A nanobody at the surface of a DUF6974 protein

The starting design is a nanobody modelled against a DUF6974 domain-containing protein from Alphaproteobacteria. Its CDR2 runs along a target strand, while its CDR3 lies between helices and sheet. All structures and outcomes here are computed predictions, not laboratory measurements. Both chains are numbered sequentially, without an antibody scheme.

Target: MSYNIFTFPSEAQMLLHIKLWEEHFPAMFEKLKEKGCTAYSYNQVWNSPGTFKTSVMYEYESPEAFKACQNVMKEFAAPLMGEIKATGAVIEASRNVIRHSARVS

Starting nanobody: QVQLVESGGGLVQPGGSLRLSCAASGSDFSINDHGWYRQAPGKQRELVAHINVASIVIYADSVKGRFTISRDNAKNTVYLQMNSLKPEDTAVYYCNEREELNPFDPYIDEKDVTSWGQGTQVTVSS

Predicted complex (target, then binder):
Amino acid sequence: MSYNIFTFPSEAQMLLHIKLWEEHFPAMFEKLKEKGCTAYSYNQVWNSPGTFKTSVMYEYESPEAFKACQNVMKEFAAPLMGEIKATGAVIEASRNVIRHSARVS
Amino acid sequence: QVQLVESGGGLVQPGGSLRLSCAASGSDFSINDHGWYRQAPGKQRELVAHINVASIVIYADSVKGRFTISRDNAKNTVYLQMNSLKPEDTAVYYCNEREELNPFDPYIDEKDVTSWGQGTQVTVSS
């Protein structure tokens, strides 16, 4: 499981990152699930007043799925690098072992 | 052959500042990512800061708000501005080069580093 936090210098740059994500990620996710990405969520942090943050979580079925998804993501990112740079994102990245999980439904 | 040469290390009092430089040669600097690691005596080498070709930055928690990574493509140089230095920042600082990170799900692993500098000593002592 990957867990990444994005911090932005301004609200406008955070909103740009959200817009980029919402515009492009659905198409990317269709290819990611073919390569073994099993879940994702993209979130806006709401309880950090005076700061501008989003987060994303990814689940992968295997280390091989993670690697294959990296290639898909790089292809989607290539034409977007100018817009991504404009967001001014500072990233805190982590990779995690899921110790416990549950889902209702 | 890629060569990375660090400079700017030294002895500084707590609360002081240093600026590290890493000059690259023999590399395609503008299409690769760069970063700084550090290793204190008896400890594992750890990531300090990373800068992507699109200038997306990643910092270790222990240095956020105090350290700033930057790059100058015209000079093939990456910098680490270190402010508010603490004794626990004492380490050998290593510049590195690696393949561009994925901005959607970045994964920083020391094993992916393709080139290392020889390191520069930073000592924070009263």

In CDR3, F104 nestles among target W21, M28, M73, F76 and A77, and D105 hydrogen-bonds to target S2, N4 and Y60. Each step is compared with the parent, the best design so far.

The binder is first altered by V57T in CDR2, and its predicted grip stays about as it was. Threonine gives up valine's packing on target V90 but keeps the backbone hydrogen bond to I91. Small packing gains by binder P103 and F104 may compensate. The parent is unchanged.

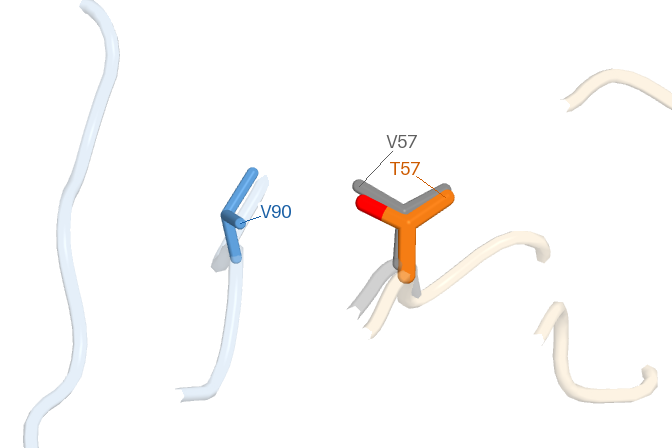
V57T beside target V90, with the old side chain gray, the new one orange and target residues blue. Each close-up shows one of several predicted models, with close polar atoms joined by dashes; only those that persist from model to model count as bonds in the text.

With N52L in CDR2 and D105R in CDR3, the binder is predicted to grip far worse, and no reliable pose emerges. N52 only grazes target M81, whereas D105 is tied into a polar network. A long, positive arginine probably cannot replace that small acid, though the substitutions are not tested separately.

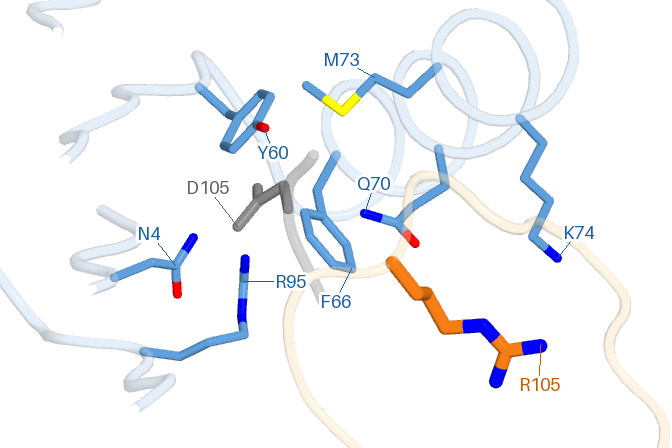
D105R laid onto the parent's pose, near target N4, Y60, Q70 and R95.

Calculations indicate that I58L in CDR2 is roughly neutral toward complex formation. Leucine rests on target I91 as isoleucine does, suggesting that either branched shape serves. The parent keeps isoleucine.

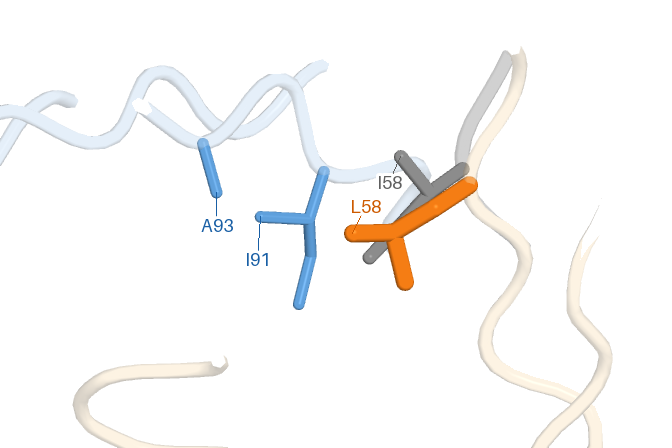
I58L beside target I91 and A93.

Should CDR3 carry E99S/D105W/Y107Q, predicted affinity falls steeply and the pose becomes uncertain. In the parent, E99 forms a salt bridge with target K74, D105 makes its hydrogen bonds, and Y107 lies against target F66 and R95. Each loses the chemistry behind those contacts, so none can be singled out.

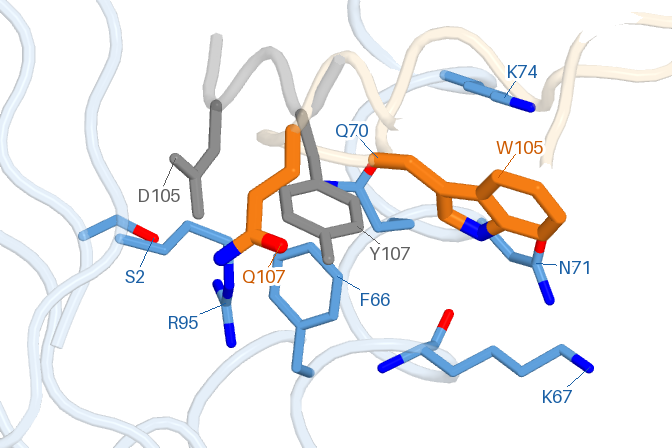
D105W/Y107Q laid onto the parent's pose, near target F66, Q70 and R95.

The binder next takes V57T/P106R, which greatly loosens its modelled grip and leaves no dependable pose. Since V57T alone is neutral, suspicion falls on P106R. This CDR3 proline touches target I91 and may also brace the loop, a role poorly suited to flexible, charged arginine.

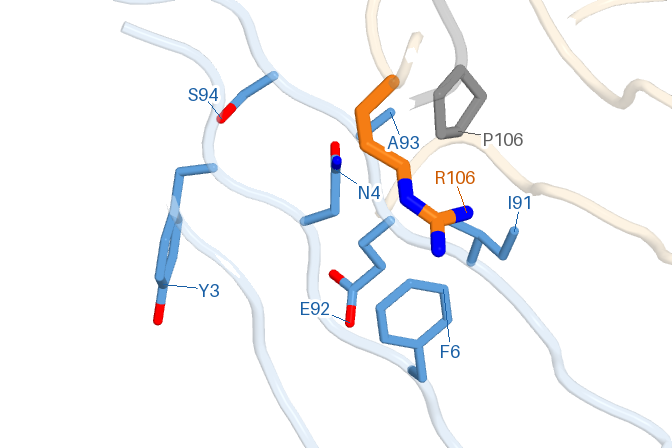
P106R laid onto the parent's pose, near target N4, F6 and I91.

With E100Y in CDR3, the binder is predicted to grip better. Glutamate scarcely reaches target K74 and M81, while tyrosine packs against both, its ring plausibly suiting their long nonpolar stretches. Binder I56 also reaches target A89 and F104 gains a backbone hydrogen bond to N4, although N102 loses its packing on Q70. This design becomes the parent.

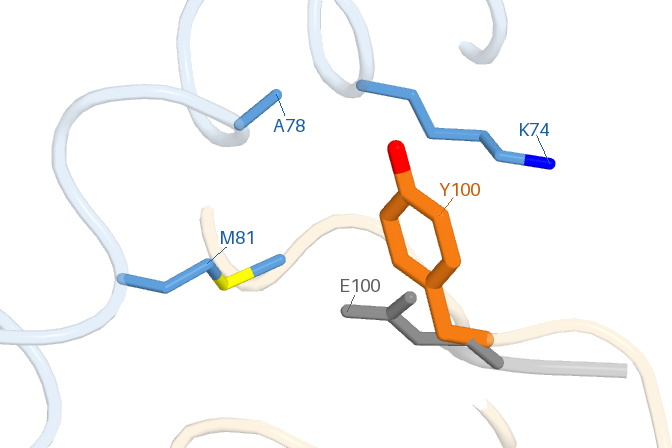
E100Y beside target K74, A78 and M81.

Calculations indicate that I58T/D105G/Y107Q strongly disfavors the complex, with no convincing placement of the binder. I58 only brushes target I91 in this parent. The likelier costs are glycine's removal of the carboxylate facing target S2, N4 and Y60, and glutamine's removal of the ring against F66.

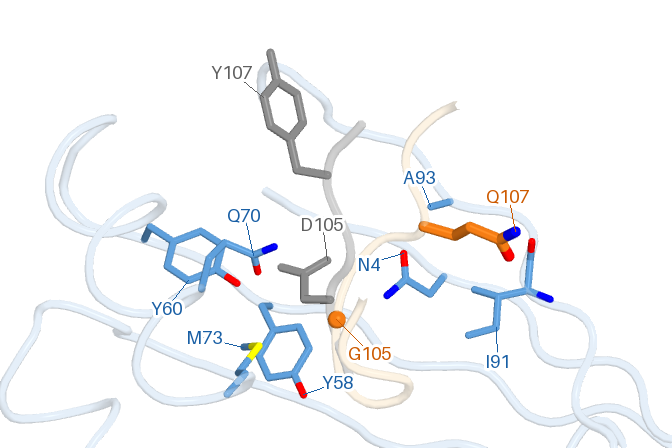
D105G/Y107Q near target N4, Y58, Y60 and Q70.

Should the binder carry A54F/Y100T/D105E, its computed affinity drops sharply and its pose is unresolved. A54 in CDR2 sits against target M81, I84 and K85, where phenylalanine may be too large. Threonine removes the newly acquired ring, and glutamate lengthens the acid at 105. Any of these could contribute.

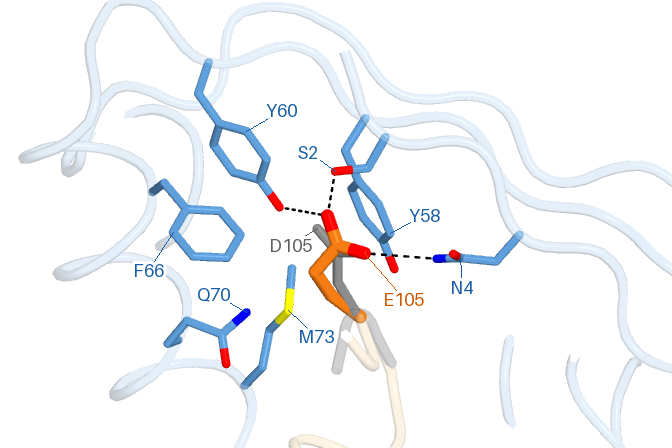
D105E near target S2, N4, Y58 and Y60.

The single substitution I56E in CDR2 greatly loosens the predicted grip, and no trustworthy pose remains. Isoleucine covers target I84, A89 and I91. Placing a charge on that nonpolar patch may be costly, at least with the loop as it stands in this parent.

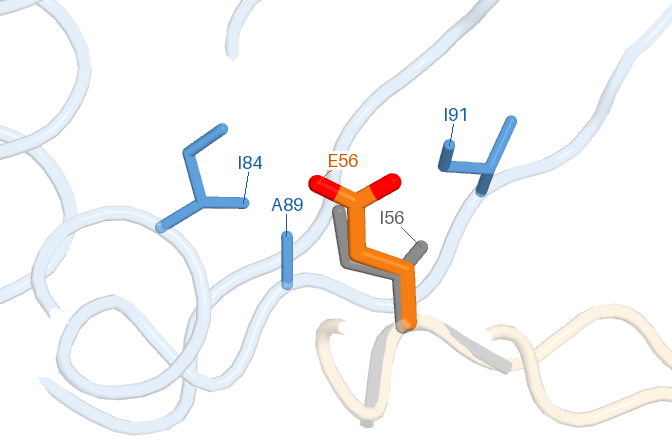
I56E laid onto the parent's pose, beside target I84, A89 and I91.

With I56L/P103L/P106R, the binder is expected to grip far worse, again without a settled pose. Leucine preserves the nonpolar character of position 56, but CDR3 loses both P103, which rests on target A77 and I84, and P106. The earlier result with P106R suggests it could suffice to explain the decline.

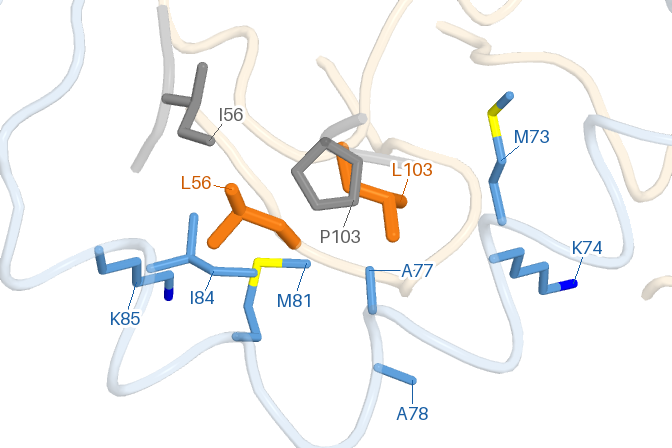
P103L/I56L near target A77, M81 and I84.

Calculations indicate that D105E/Y107W weighs heavily against complex formation, and the binder finds no clear position. Both substitutions keep the chemical class but add bulk. Glutamate may overshoot aspartate's hydrogen-bond partners, or tryptophan may fit poorly against target F66 and R95.

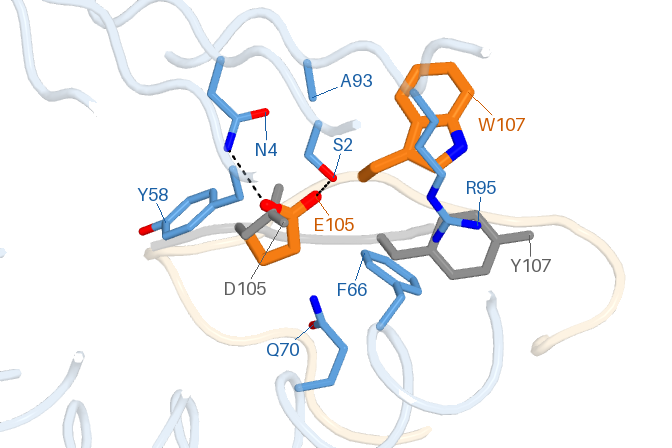
D105E/Y107W near target S2, N4, F66 and R95.

Should CDR2 carry S55N, predicted affinity holds about steady. Serine lies against target K85, which asparagine hardly meets. Binder A54 also loses contact with target M81, and I56 with A89, apparently at little cost. The parent keeps serine.

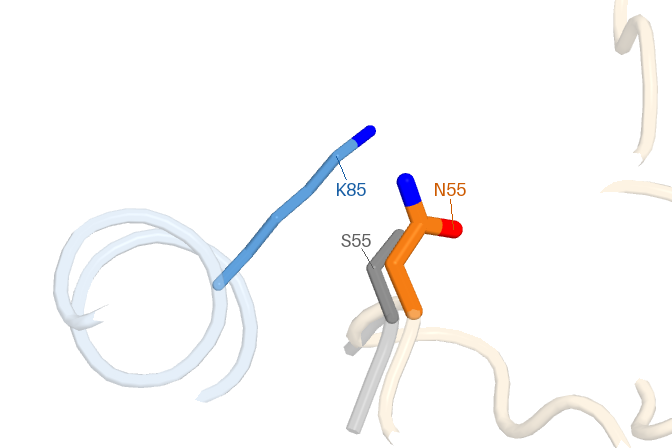
S55N beside target K85.

The binder is then altered by H34Y/S55E/I58M, and its modelled grip tightens. E55 keeps serine's packing on target K85 and adds a salt bridge, which neutral asparagine cannot offer. M58 makes fuller contact with target I91, while position 34 in CDR1 has no lasting target contact before or after. The charge pair is a plausible cause but is not isolated. All three are carried forward.

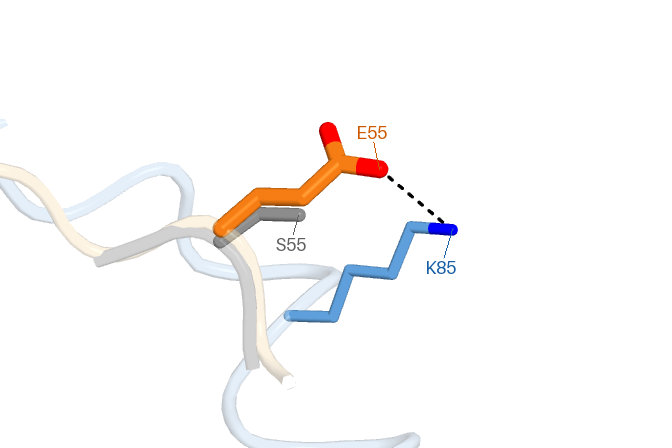
S55E beside target K85.

With I56L/V57T, the binder is predicted to grip better. L56 stays on target A89 and I91 but leaves I84. T57 drops the packing on V90 and adds a backbone hydrogen bond to A89 alongside the one to I91. Because V57T alone is neutral in the starting design, this closer strand pairing may depend on the altered neighbours. Both substitutions enter the parent.

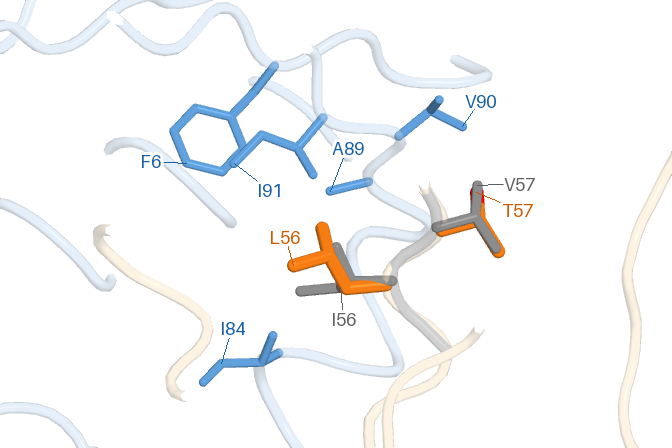
I56L/V57T beside target I84, A89, V90 and I91.

Calculations indicate that N32K/L56E favors complex formation. Position 32 in CDR1 makes no persistent target contact in either form. E56 packs on target A89 and I91 and regains I84, presumably through its methylene groups, while binder E99 loses its salt bridge to K74. The contacts do not explain why glutamate is accepted here after the steep decline with I56E; the remodelled CDR2 or K32 may matter. This design becomes the parent.

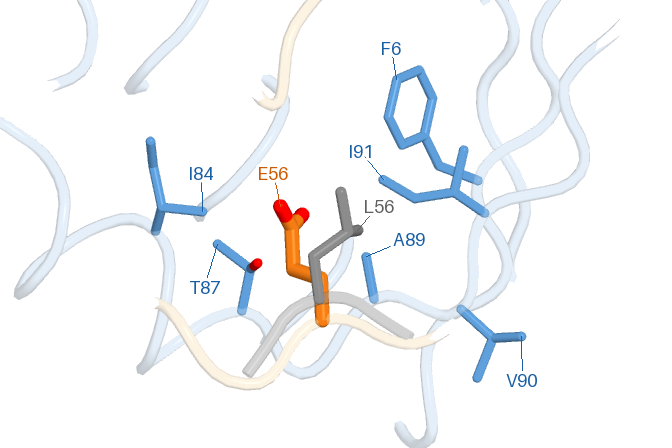
L56E beside target I84, T87, A89 and I91.

Should the binder carry M58H/Y107D, its expected affinity plunges and no credible pose is found. Histidine puts a polar ring where methionine meets target I91. Aspartate could in principle pair with target R95, but cannot cover F66 as tyrosine does. Either change may be responsible, and the parent stands.

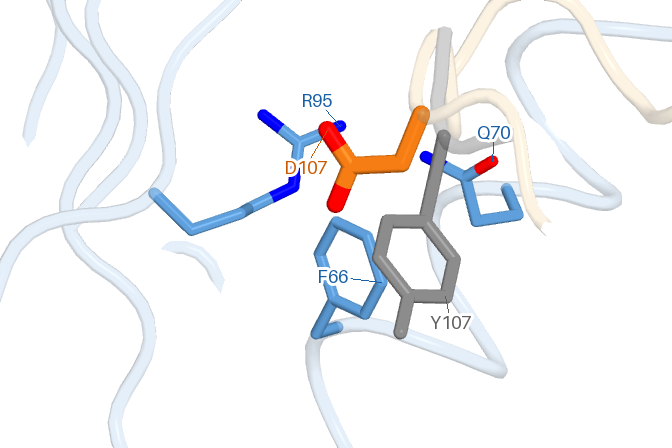
Y107D laid onto the parent's pose, near target F66, Q70 and R95.

The binder is altered by A54N/E55G/E56Y, and its predicted grip loosens greatly. N54 retains target K85 but loses M81 and I84, and G55 abandons the salt bridge. Y56 moves to target V90, I91 and E92, hydrogen-bonding to the I91 backbone. Although binder N102 regains packing on Q70, T57 loses its backbone pairing and M58 leaves I91. CDR2 appears displaced, and the substitutions are not kept.

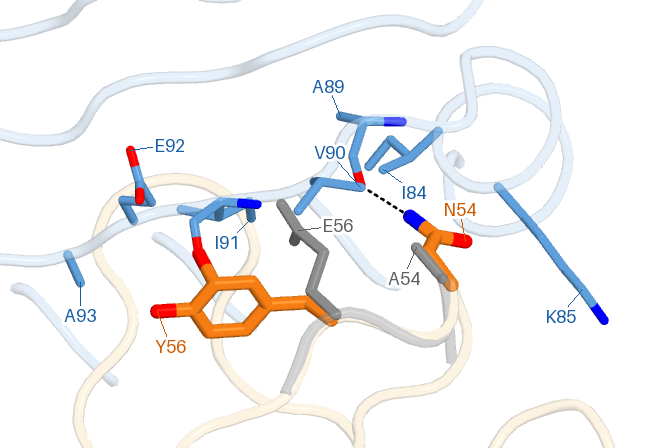
E56Y/A54N near target I84, K85, V90, I91 and E92, with the parent laid onto the new pose.

The best design overall carries N32K/H34Y/S55E/I56E/V57T/I58M/E100Y. It is predicted to bind far better than the start, with a confidently modelled interface.

Final nanobody: QVQLVESGGGLVQPGGSLRLSCAASGSDFSIKDYGWYRQAPGKQRELVAHINVAEETMYADSVKGRFTISRDNAKNTVYLQMNSLKPEDTAVYYCNEREYLNPFDPYIDEKDVTSWGQGTQVTVSS

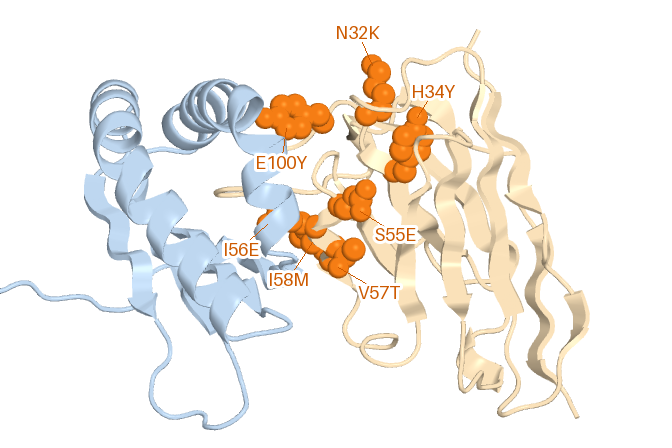
The final complex, with the target pale blue, the binder pale orange and side chains that differ from the start as orange spheres.

The predictions favor a binder that preserves the CDR3 segment from P103 to Y107. F104, never substituted, supplies an aromatic ring for the hydrophobic pocket around target W21, M28 and F76. A short acid at 105 meets target S2, N4 and Y60, and in the final model R95, while tyrosine at 107 covers F66. Every variant changing 103, 105, 106 or 107 fares far worse, though always with accompanying substitutions, so these are best left alone. The clearest isolated gain is tyrosine at 100, against target K74 and M81.

In CDR2, the predictions favor a small residue at 54, an acid at 55 facing target K85, backbone pairing from 57 to target A89 and I91, and a nonpolar chain at 58. Position 56 needs to pack on target A89 and I91, and accepts glutamate only in the later background. Changes that add bulk at 54 and 56 or disturb the strand pairing are best avoided.